# Editing a nanobody against a Cohnella DUF2508 protein

The starting design is a nanobody that lies across the helices of a DUF2508 domain-containing protein from Cohnella. Nothing here is measured: structures and outcomes alike are computed.

Target: MPGKSERDQTAAKMAEIERLTDQIREAERECAVANYRFQMAVGADEVDYAIFAMEAAEKKLSMLLKKAKQLWNAHHEAHEENREVGP

Starting nanobody: EVQLQASGGGFVQPGGSLRLSCAASGYTSGIYLIGWFRQAPGKEREFVSAILTGRSGTTYYADSVKGRFTISRDNSKNTVYLQMNSLRAEDTATYYCAPGEAILRILSGSGDDYWGQGTQVTVSS

Folding the sequences together gives this model.
Amino acid sequence: MPGKSERDQTAAKMAEIERLTDQIREAERECAVANYRFQMAVGADEVDYAIFAMEAAEKKLSMLLKKAKQLWNAHHEAHEENREVGP
Amino acid sequence: EVQLQASGGGFVQPGGSLRLSCAASGYTSGIYLIGWFRQAPGKEREFVSAILTGRSGTTYYADSVKGRFTISRDNSKNTVYLQMNSLRAEDTATYYCAPGEAILRILSGSGDDYWGQGTQVTVSS
């Protein structure tokens, strides 16, 4: 029977995946809010602010995608390493 | 609800090229990260490429396709493209487009909620 430490490590991995998923969804909502602000903006100052907010939210999405790709690549490397090992 | 539909697949010889299209049906507001994924028979779905569809247009590629594939977006249309050059046999797969968090759903084991019909790409002599 697996020990408590092994179950904790598995739970921590799944929690990280869930956290990243939530962060991506939140960053997309931030983009939607910034886009709405842009559509409703009146005058150059409000337009400039809306553009800055949009760029910030897009940068956050970029950073989160890089993390997701790294996690995905690590998952794939583990699976390929297991396939290579023969008796 | 938004569905992203991939199209443009076909048969091609090694070294050939194809361009895939990802078109939205319905509203796409709130989707700012779109990715391409592929699945060969008997293999796990894998990430291919992604693009931010907002102002930056930043792109991402899996190492296996970098330099051969180009993802792009037509800002006047709600369509994302994947230009695939120098195709190899290992590129043979069904290709899908989906929201960017779909890469994480592969890891979590969540199934087919995002995946519409894919488009088949076959690279063979």
């Amino acid at each position: 029977m697996p020990g408590k430490s092994e179950r904790d490590q598995t739970a921590a991995k799944m929690a990280e995946i869930e956290r990243l998923t939530d962060q991506i969804r939140e960053a997309e909502r931030e983009c939607a809010v910034a886009n709405y602000r842009f559509q409703m903006a009146v005058g150059a100052d409000e337009v400039d602010y809306a553009i800055f907010a949009m760029e910030a939210a897009e940068k956050k999405l970029s950073m989160l995608l890089k993390k997701a790709k790294q996690l995905w690549n690590a998952h794939h490397e583990a699976h390929e390493e297991n396939r290579e090992v023969g008796p | 609800e938004v569905q992203l539909q991939a199209s443009g697949g076909g048969f091609v010889q090694p070294g050939g090229s194809l361009r895939l299209s990802c078109a939205a049906s319905g509203y796409t507001s709130g989707i700012y990260l779109i990715g391409w994924f592929r699945q060969a028979p008997g293999k796990e779905r894998e990430f291919v490429s992604a693009i931010l569809t907002g102002r930056s247009g930043t792109t991402y590629y899996a190492d296996s396709v970098k330099g051969r594939f180009t993802i792009s977006r037509d800002n006047s249309k709600n369509t994302v493209y994947l230009q695939m050059n120098s195709l190899r046999a290992e590129d043979t797969a069904t290709y899908y487009c989906a929201p960017g968090e779909a890469i994480l759903r592969i890891l979590s084991g969540s199934g087919d909620d995002y995946w519409g019909q894919g488009t088949q790409v076959t690279v063979s002599s």

Numbering is sequential along each chain, not by an antibody scheme. CDR1 sits by target E28, C31 and L65, and CDR2 gathers around target E58. CDR3 lays I103, L104 and L107 on a largely nonpolar patch that includes target I17, L20 and W72. Framework residues also reach target S62, K69 and W72.

## Y32->E/L33->T

In CDR1, Y32 packs against target C31 and A32 and makes a backbone hydrogen bond to target E28, while L33 touches target L65. Predicted affinity holds steady, so the start remains the working design. E32 contacts target E28 and C31 without that bond, and T33 reaches target L61 and L65, perhaps compensating.

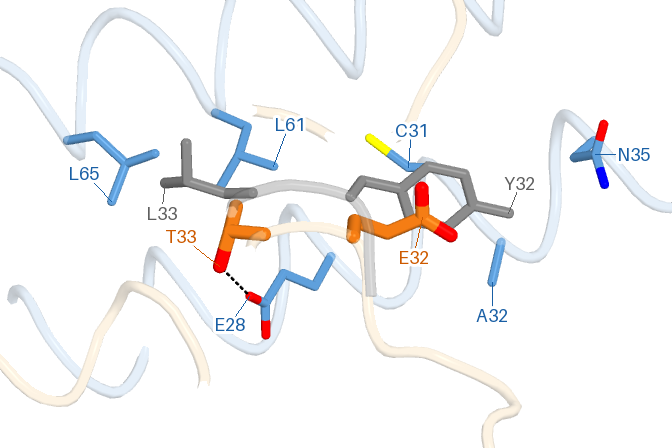
Y32->E/L33->T by target E28, C31, A32, L61 and L65, with old side chains gray, new ones orange and target residues blue. Throughout, dashed lines are the polar contacts of just the one model drawn; the text goes by what most predictions agree on, which may be fewer bonds.

## R55->Y

R55 in CDR2 rests on target I51 and M54, its backbone bonded to target E58. The mutant is level by the score and is not kept. Tyrosine preserves these contacts and adds target E55, apparently an even trade.

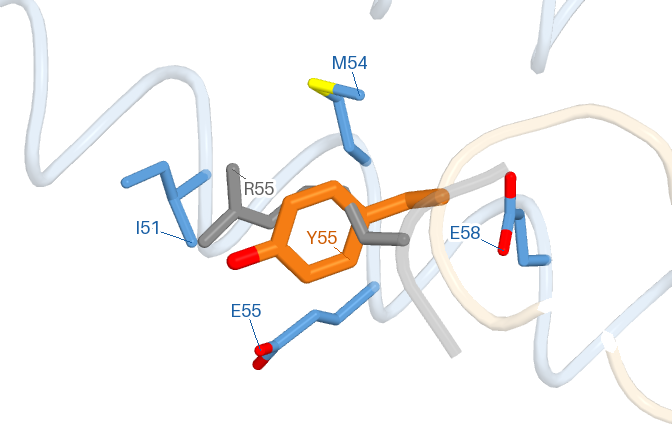
R55->Y beside target I51, M54, E55 and E58.

## L33->I

This edit reshapes the CDR1 leucine lying against target L65. Predicted affinity falls, and the mutant has no reliable pose. Isoleucine may fit poorly, though branching near the backbone cannot be the whole reason, since threonine is tolerated alongside E32.

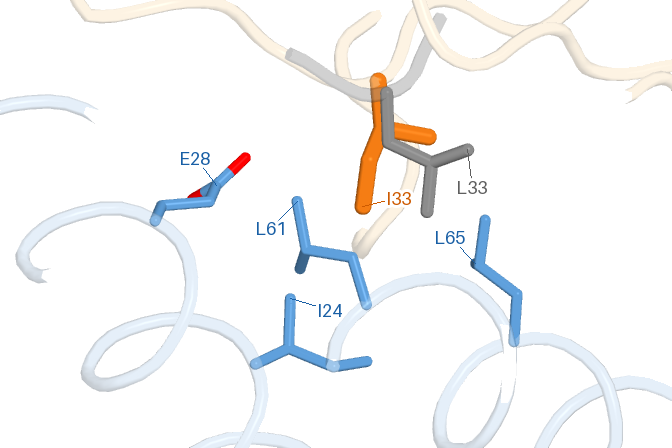
L33->I near target I24, E28, L61 and L65.

## Y32->F/G54->L

Y32 lies on target C31 and A32, while G54 in CDR2 only grazes target E58. The pair is predicted to boost binding and becomes the working design. F32 keeps the tyrosine's contacts. L54 settles against target C31, N35, M54 and E58, with a backbone hydrogen bond to the last. Filling this space plausibly helps, but neither edit is tested alone.

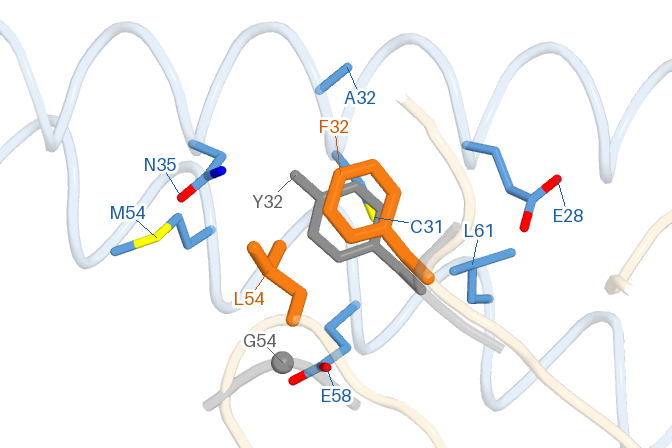
Y32->F/G54->L among target E28, C31, A32, N35, M54 and E58.

## L54->R/R55->K

L54 occupies the space between target C31 and M54, and R55 now forms a salt bridge with target E55. The result is a large predicted loss, with no dependable pose. A charge may be unwelcome in the leucine's partly nonpolar site, although the lysine could also contribute.

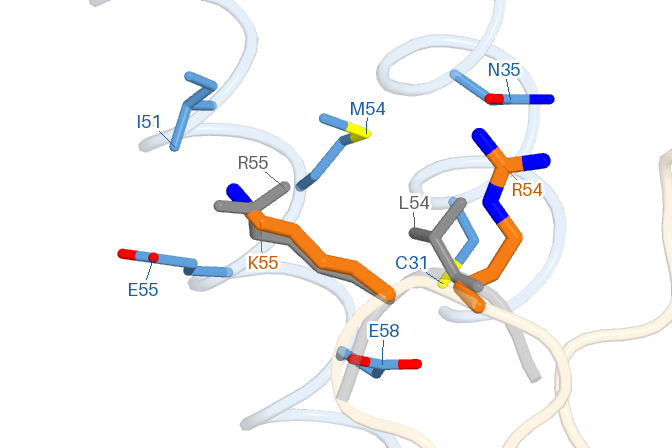
L54->R/R55->K laid onto the earlier pose, by target C31, N35, M54, E55 and E58.

## G30->H/L52->F

G30 in CDR1 brushes target E28, and L52 in CDR2 contacts target E58, L61 and S62. Predicted affinity falls sharply. H30 scarcely reaches target A32, while F52 trades target E58 for L65. Binder L54 loses its packing on target M54 and its bond to target E58, suggesting that added bulk displaces CDR2.

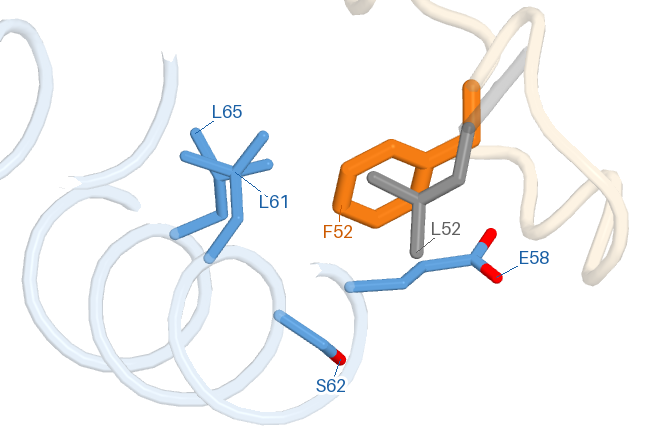
L52->F beside target E58, L61, S62 and L65.

## G100->R/L107->Y

In CDR3, G100 hardly meets target E28, whereas L107 nestles among target I17, L71, W72 and H75. The mutant is far inferior by the score and cannot be placed with confidence. Both edits add bulk, so either could crowd the loop.

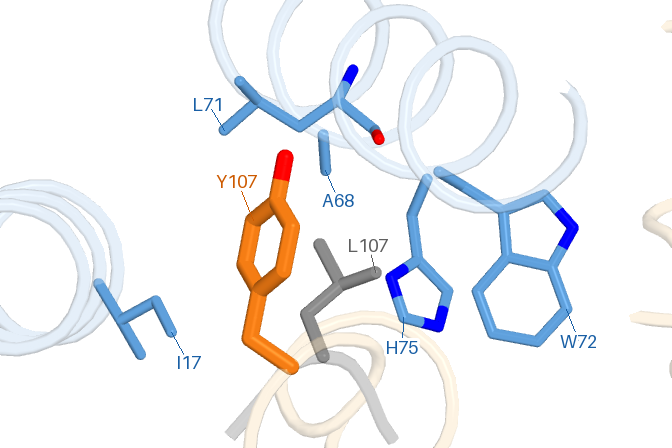
L107->Y among target I17, A68, L71, W72 and H75.

## E101->V

E101 in CDR3 packs against target R25 and forms a salt bridge with it. Valine is predicted to diminish binding greatly, and no trustworthy pose emerges. It cannot pair with arginine, so the charge pairing probably matters.

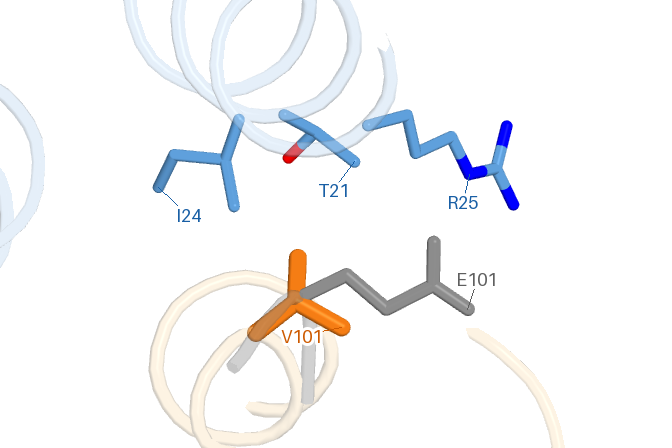
E101->V by target T21, I24 and R25.

## L54->G/R105->P

L54 packs on target C31, N35, M54 and E58, while R105 in CDR3 sits near the like charge of target R25. Predicted affinity is essentially unchanged, and the working design stays. G54 gives up nearly all the leucine's contacts, and P105 touches target T21. Relief of repulsion may offset the lost packing.

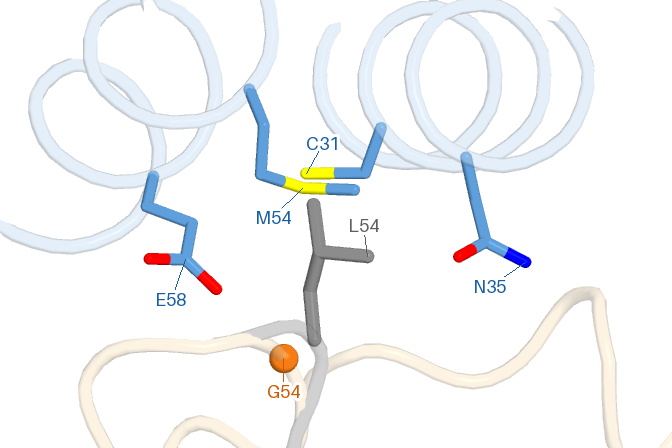
L54->G by target C31, N35, M54 and E58.

## L33->P/L54->E

L33 now touches target L61 and L65 and bonds to target E28 through its backbone, while L54 lies against target E58 and its neighbours. The pair brings a predicted loss, and the pose shifts. P33 keeps the packing but loses the bond, E54 finds no stable partner, and binder F32 leaves target C31 and A32. Proline's missing amide hydrogen or repulsion from target E58 could be responsible.

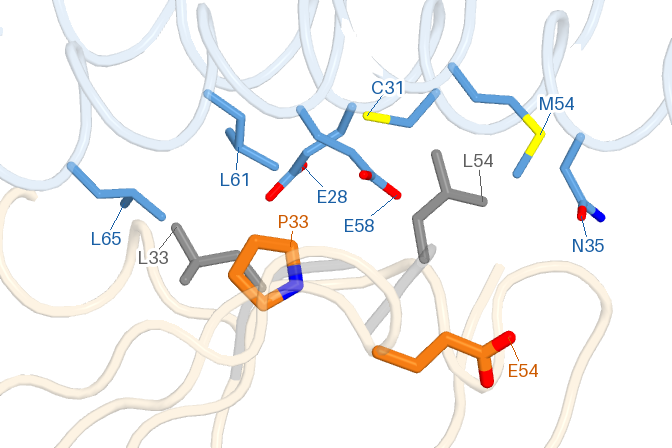
L33->P/L54->E near target E28, C31, M54, E58, L61 and L65.

## L104->W/R105->N

L104 fits among target L20, T21, I24 and A68, and R105 lies close to target R25. Predicted affinity falls steeply, leaving no credible pose. Tryptophan is probably too large for this hollow, though the asparagine's effect cannot be separated.

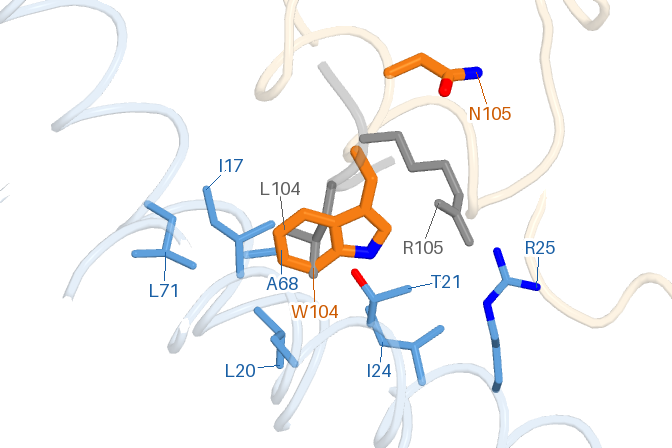
L104->W/R105->N by target L20, T21, I24, R25 and A68.

## S110->R

S110 in CDR3 has no persistent contact with the target. The mutant is much inferior by the score. R110 gains a salt bridge with target E18, but binder L52 and L54 lose interactions with target E58, and binder E101 stops packing on target R25. The new pairing may pull the nanobody out of position.

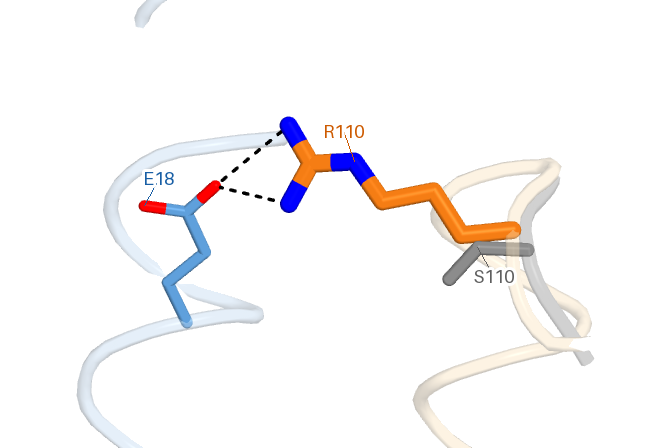
R110, from the S110->R edit, beside target E18.

## S108->P

S108 in CDR3 lightly touches target M14 and I17. Proline causes a large predicted loss, and the pose becomes uncertain. Such faint contacts do not explain this, but proline's rigid backbone may distort the loop.

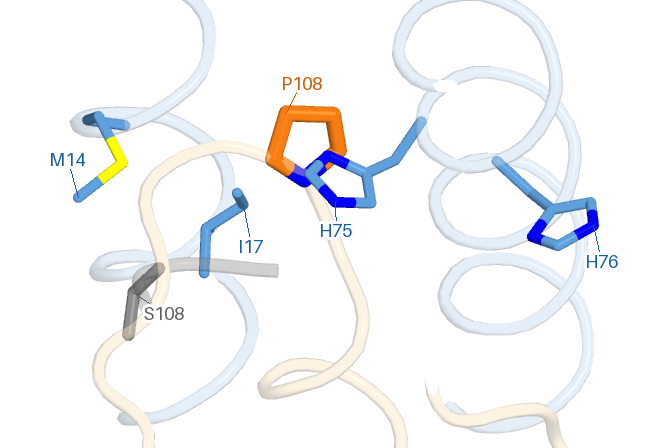
S108->P laid onto the earlier pose, near target M14, I17, H75 and H76.

## L33->I with F32 and L54 present

Here L33 packs against target L61 and L65, with its backbone bonded to target E28. Isoleucine is predicted to diminish binding severely, again without a reliable pose. Losses in two backgrounds suggest that shape matters here beyond hydrophobicity.

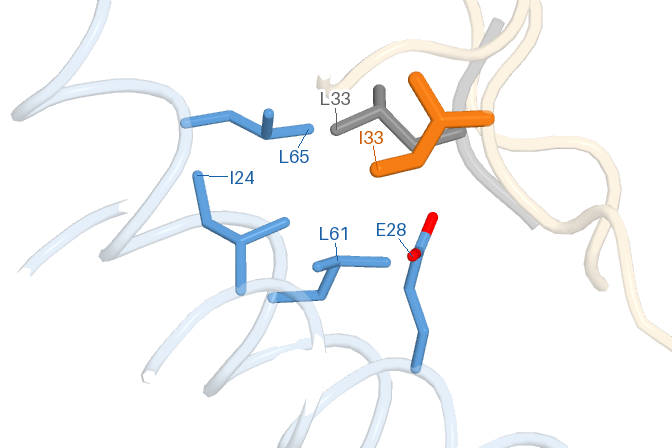
L33->I by target I24, E28, L61 and L65.

## G100->D

G100 sits at the start of CDR3, just within reach of target E28. Predicted affinity falls a long way, with no convincing pose. Aspartate could repel that glutamate, but the mutant carrying arginine here also fares badly, so a need for glycine's small size or flexibility fits both better.

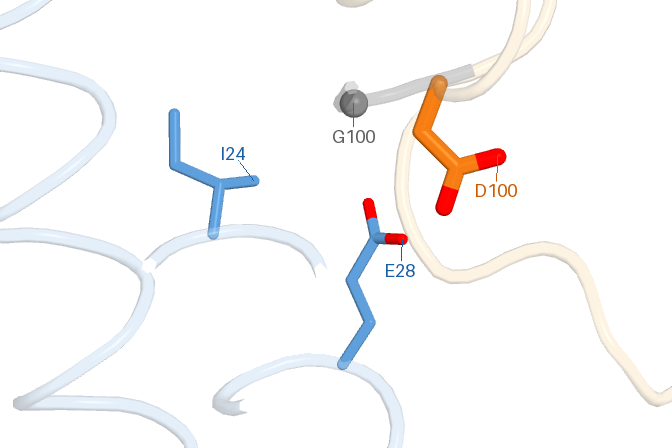
G100->D near target I24 and E28.

## R55->Y with F32 and L54 present

R55 touches target M54, pairs with target E55 and bonds through its backbone to target E58. This time tyrosine gives a predicted gain and joins the working design. Y55 gives up the salt bridge but keeps the backbone bond and covers target I51, M54 and E55. Arginine lost contact with target I51 when F32 and L54 arrived, so restoring it may explain why a previously neutral edit now helps.

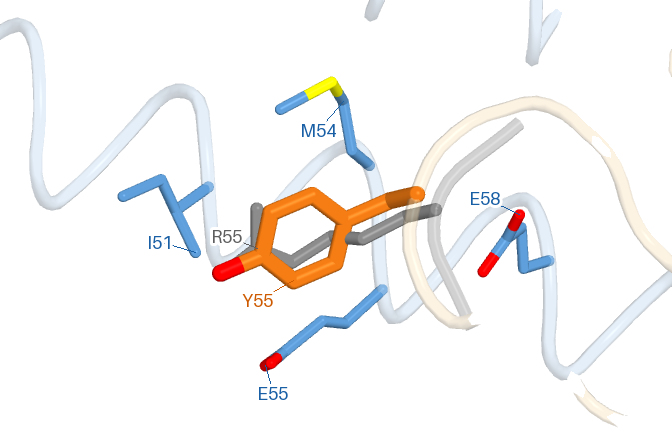
R55->Y against target I51, M54, E55 and E58.

## L54->F/S56->E

L54 sits between target C31, N35, M54 and E58, and S56 hydrogen-bonds to target E58 through both backbone and side chain. The mutant is markedly inferior by the score. F54 adds contact with target A57, but E56 loses the side-chain bond, and the backbones of binder residues 54 and 55 no longer bond to target E58. Bulk, like charge or both probably upset this network.

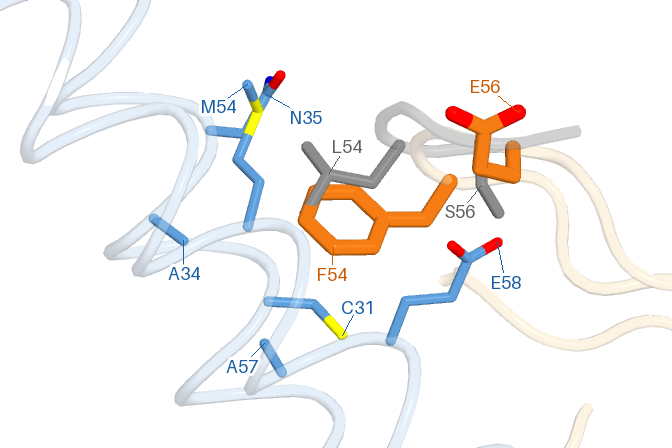
L54->F/S56->E around target C31, N35, M54, A57 and E58.

## R105->G/L107->V

R105 faces the positive charge of target R25, and L107 contacts target I17, L71, W72 and H75. Predicted affinity rises, and both edits are kept. G105 makes no lasting contact, V107 retains all but target L71, and binder S108 now packs on target I17. Less repulsion or an easier loop fit could account for the gain, but the edits are not separated.

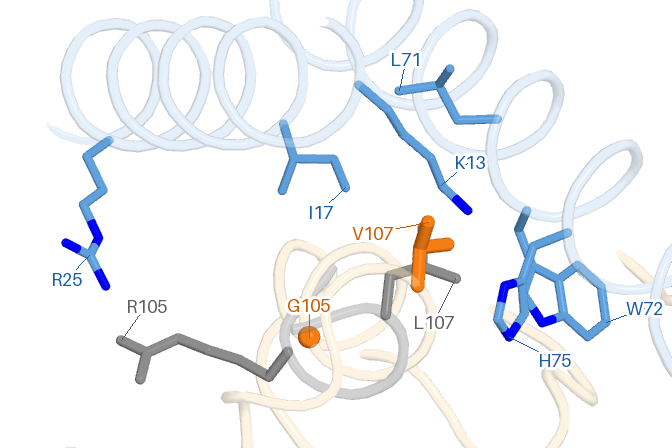
R105->G/L107->V near target I17, R25, L71, W72 and H75.

## What the target wants

The best design carries Y32->F/G54->L/R55->Y/R105->G/L107->V. It is far superior to the start by the score, and its predicted interface is confident.

Final nanobody: EVQLQASGGGFVQPGGSLRLSCAASGYTSGIFLIGWFRQAPGKEREFVSAILTLYSGTTYYADSVKGRFTISRDNSKNTVYLQMNSLRAEDTATYYCAPGEAILGIVSGSGDDYWGQGTQVTVSS

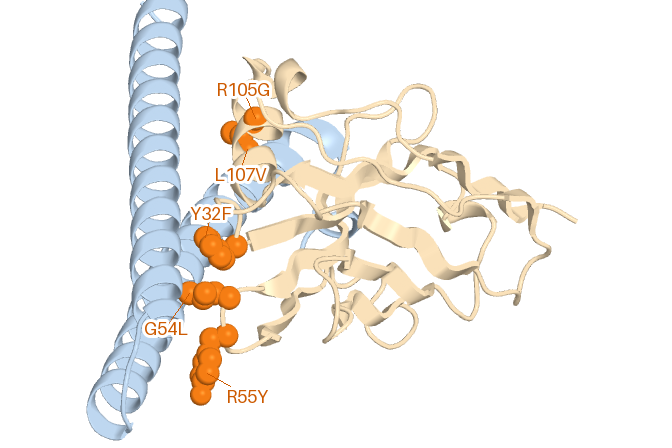
The final complex, with the target pale blue, the binder pale orange and side chains that differ from the start as orange spheres.

In CDR1, the predictions favor F32 over target C31 and A32, and leucine rather than isoleucine at 33, against target L61 and L65. In CDR2, they favor leucines at 52 and 54, Y55 over target I51 and M54, and a small hydrogen-bonding S56, all gathered around target E58.

In CDR3, they favor glycine at 100, an acidic residue at 101 facing target R25, and modest aliphatic side chains at 104 and 107 for the patch formed by target I17, L20, A68 and W72. A small, uncharged residue at 105 appears suitable.

The predictions argue against proline at 108 and arginine at 110. On the weaker evidence of paired edits, they also disfavor charges at 54, an acid at 56, and aromatic bulk at 52, 54, 104 or 107.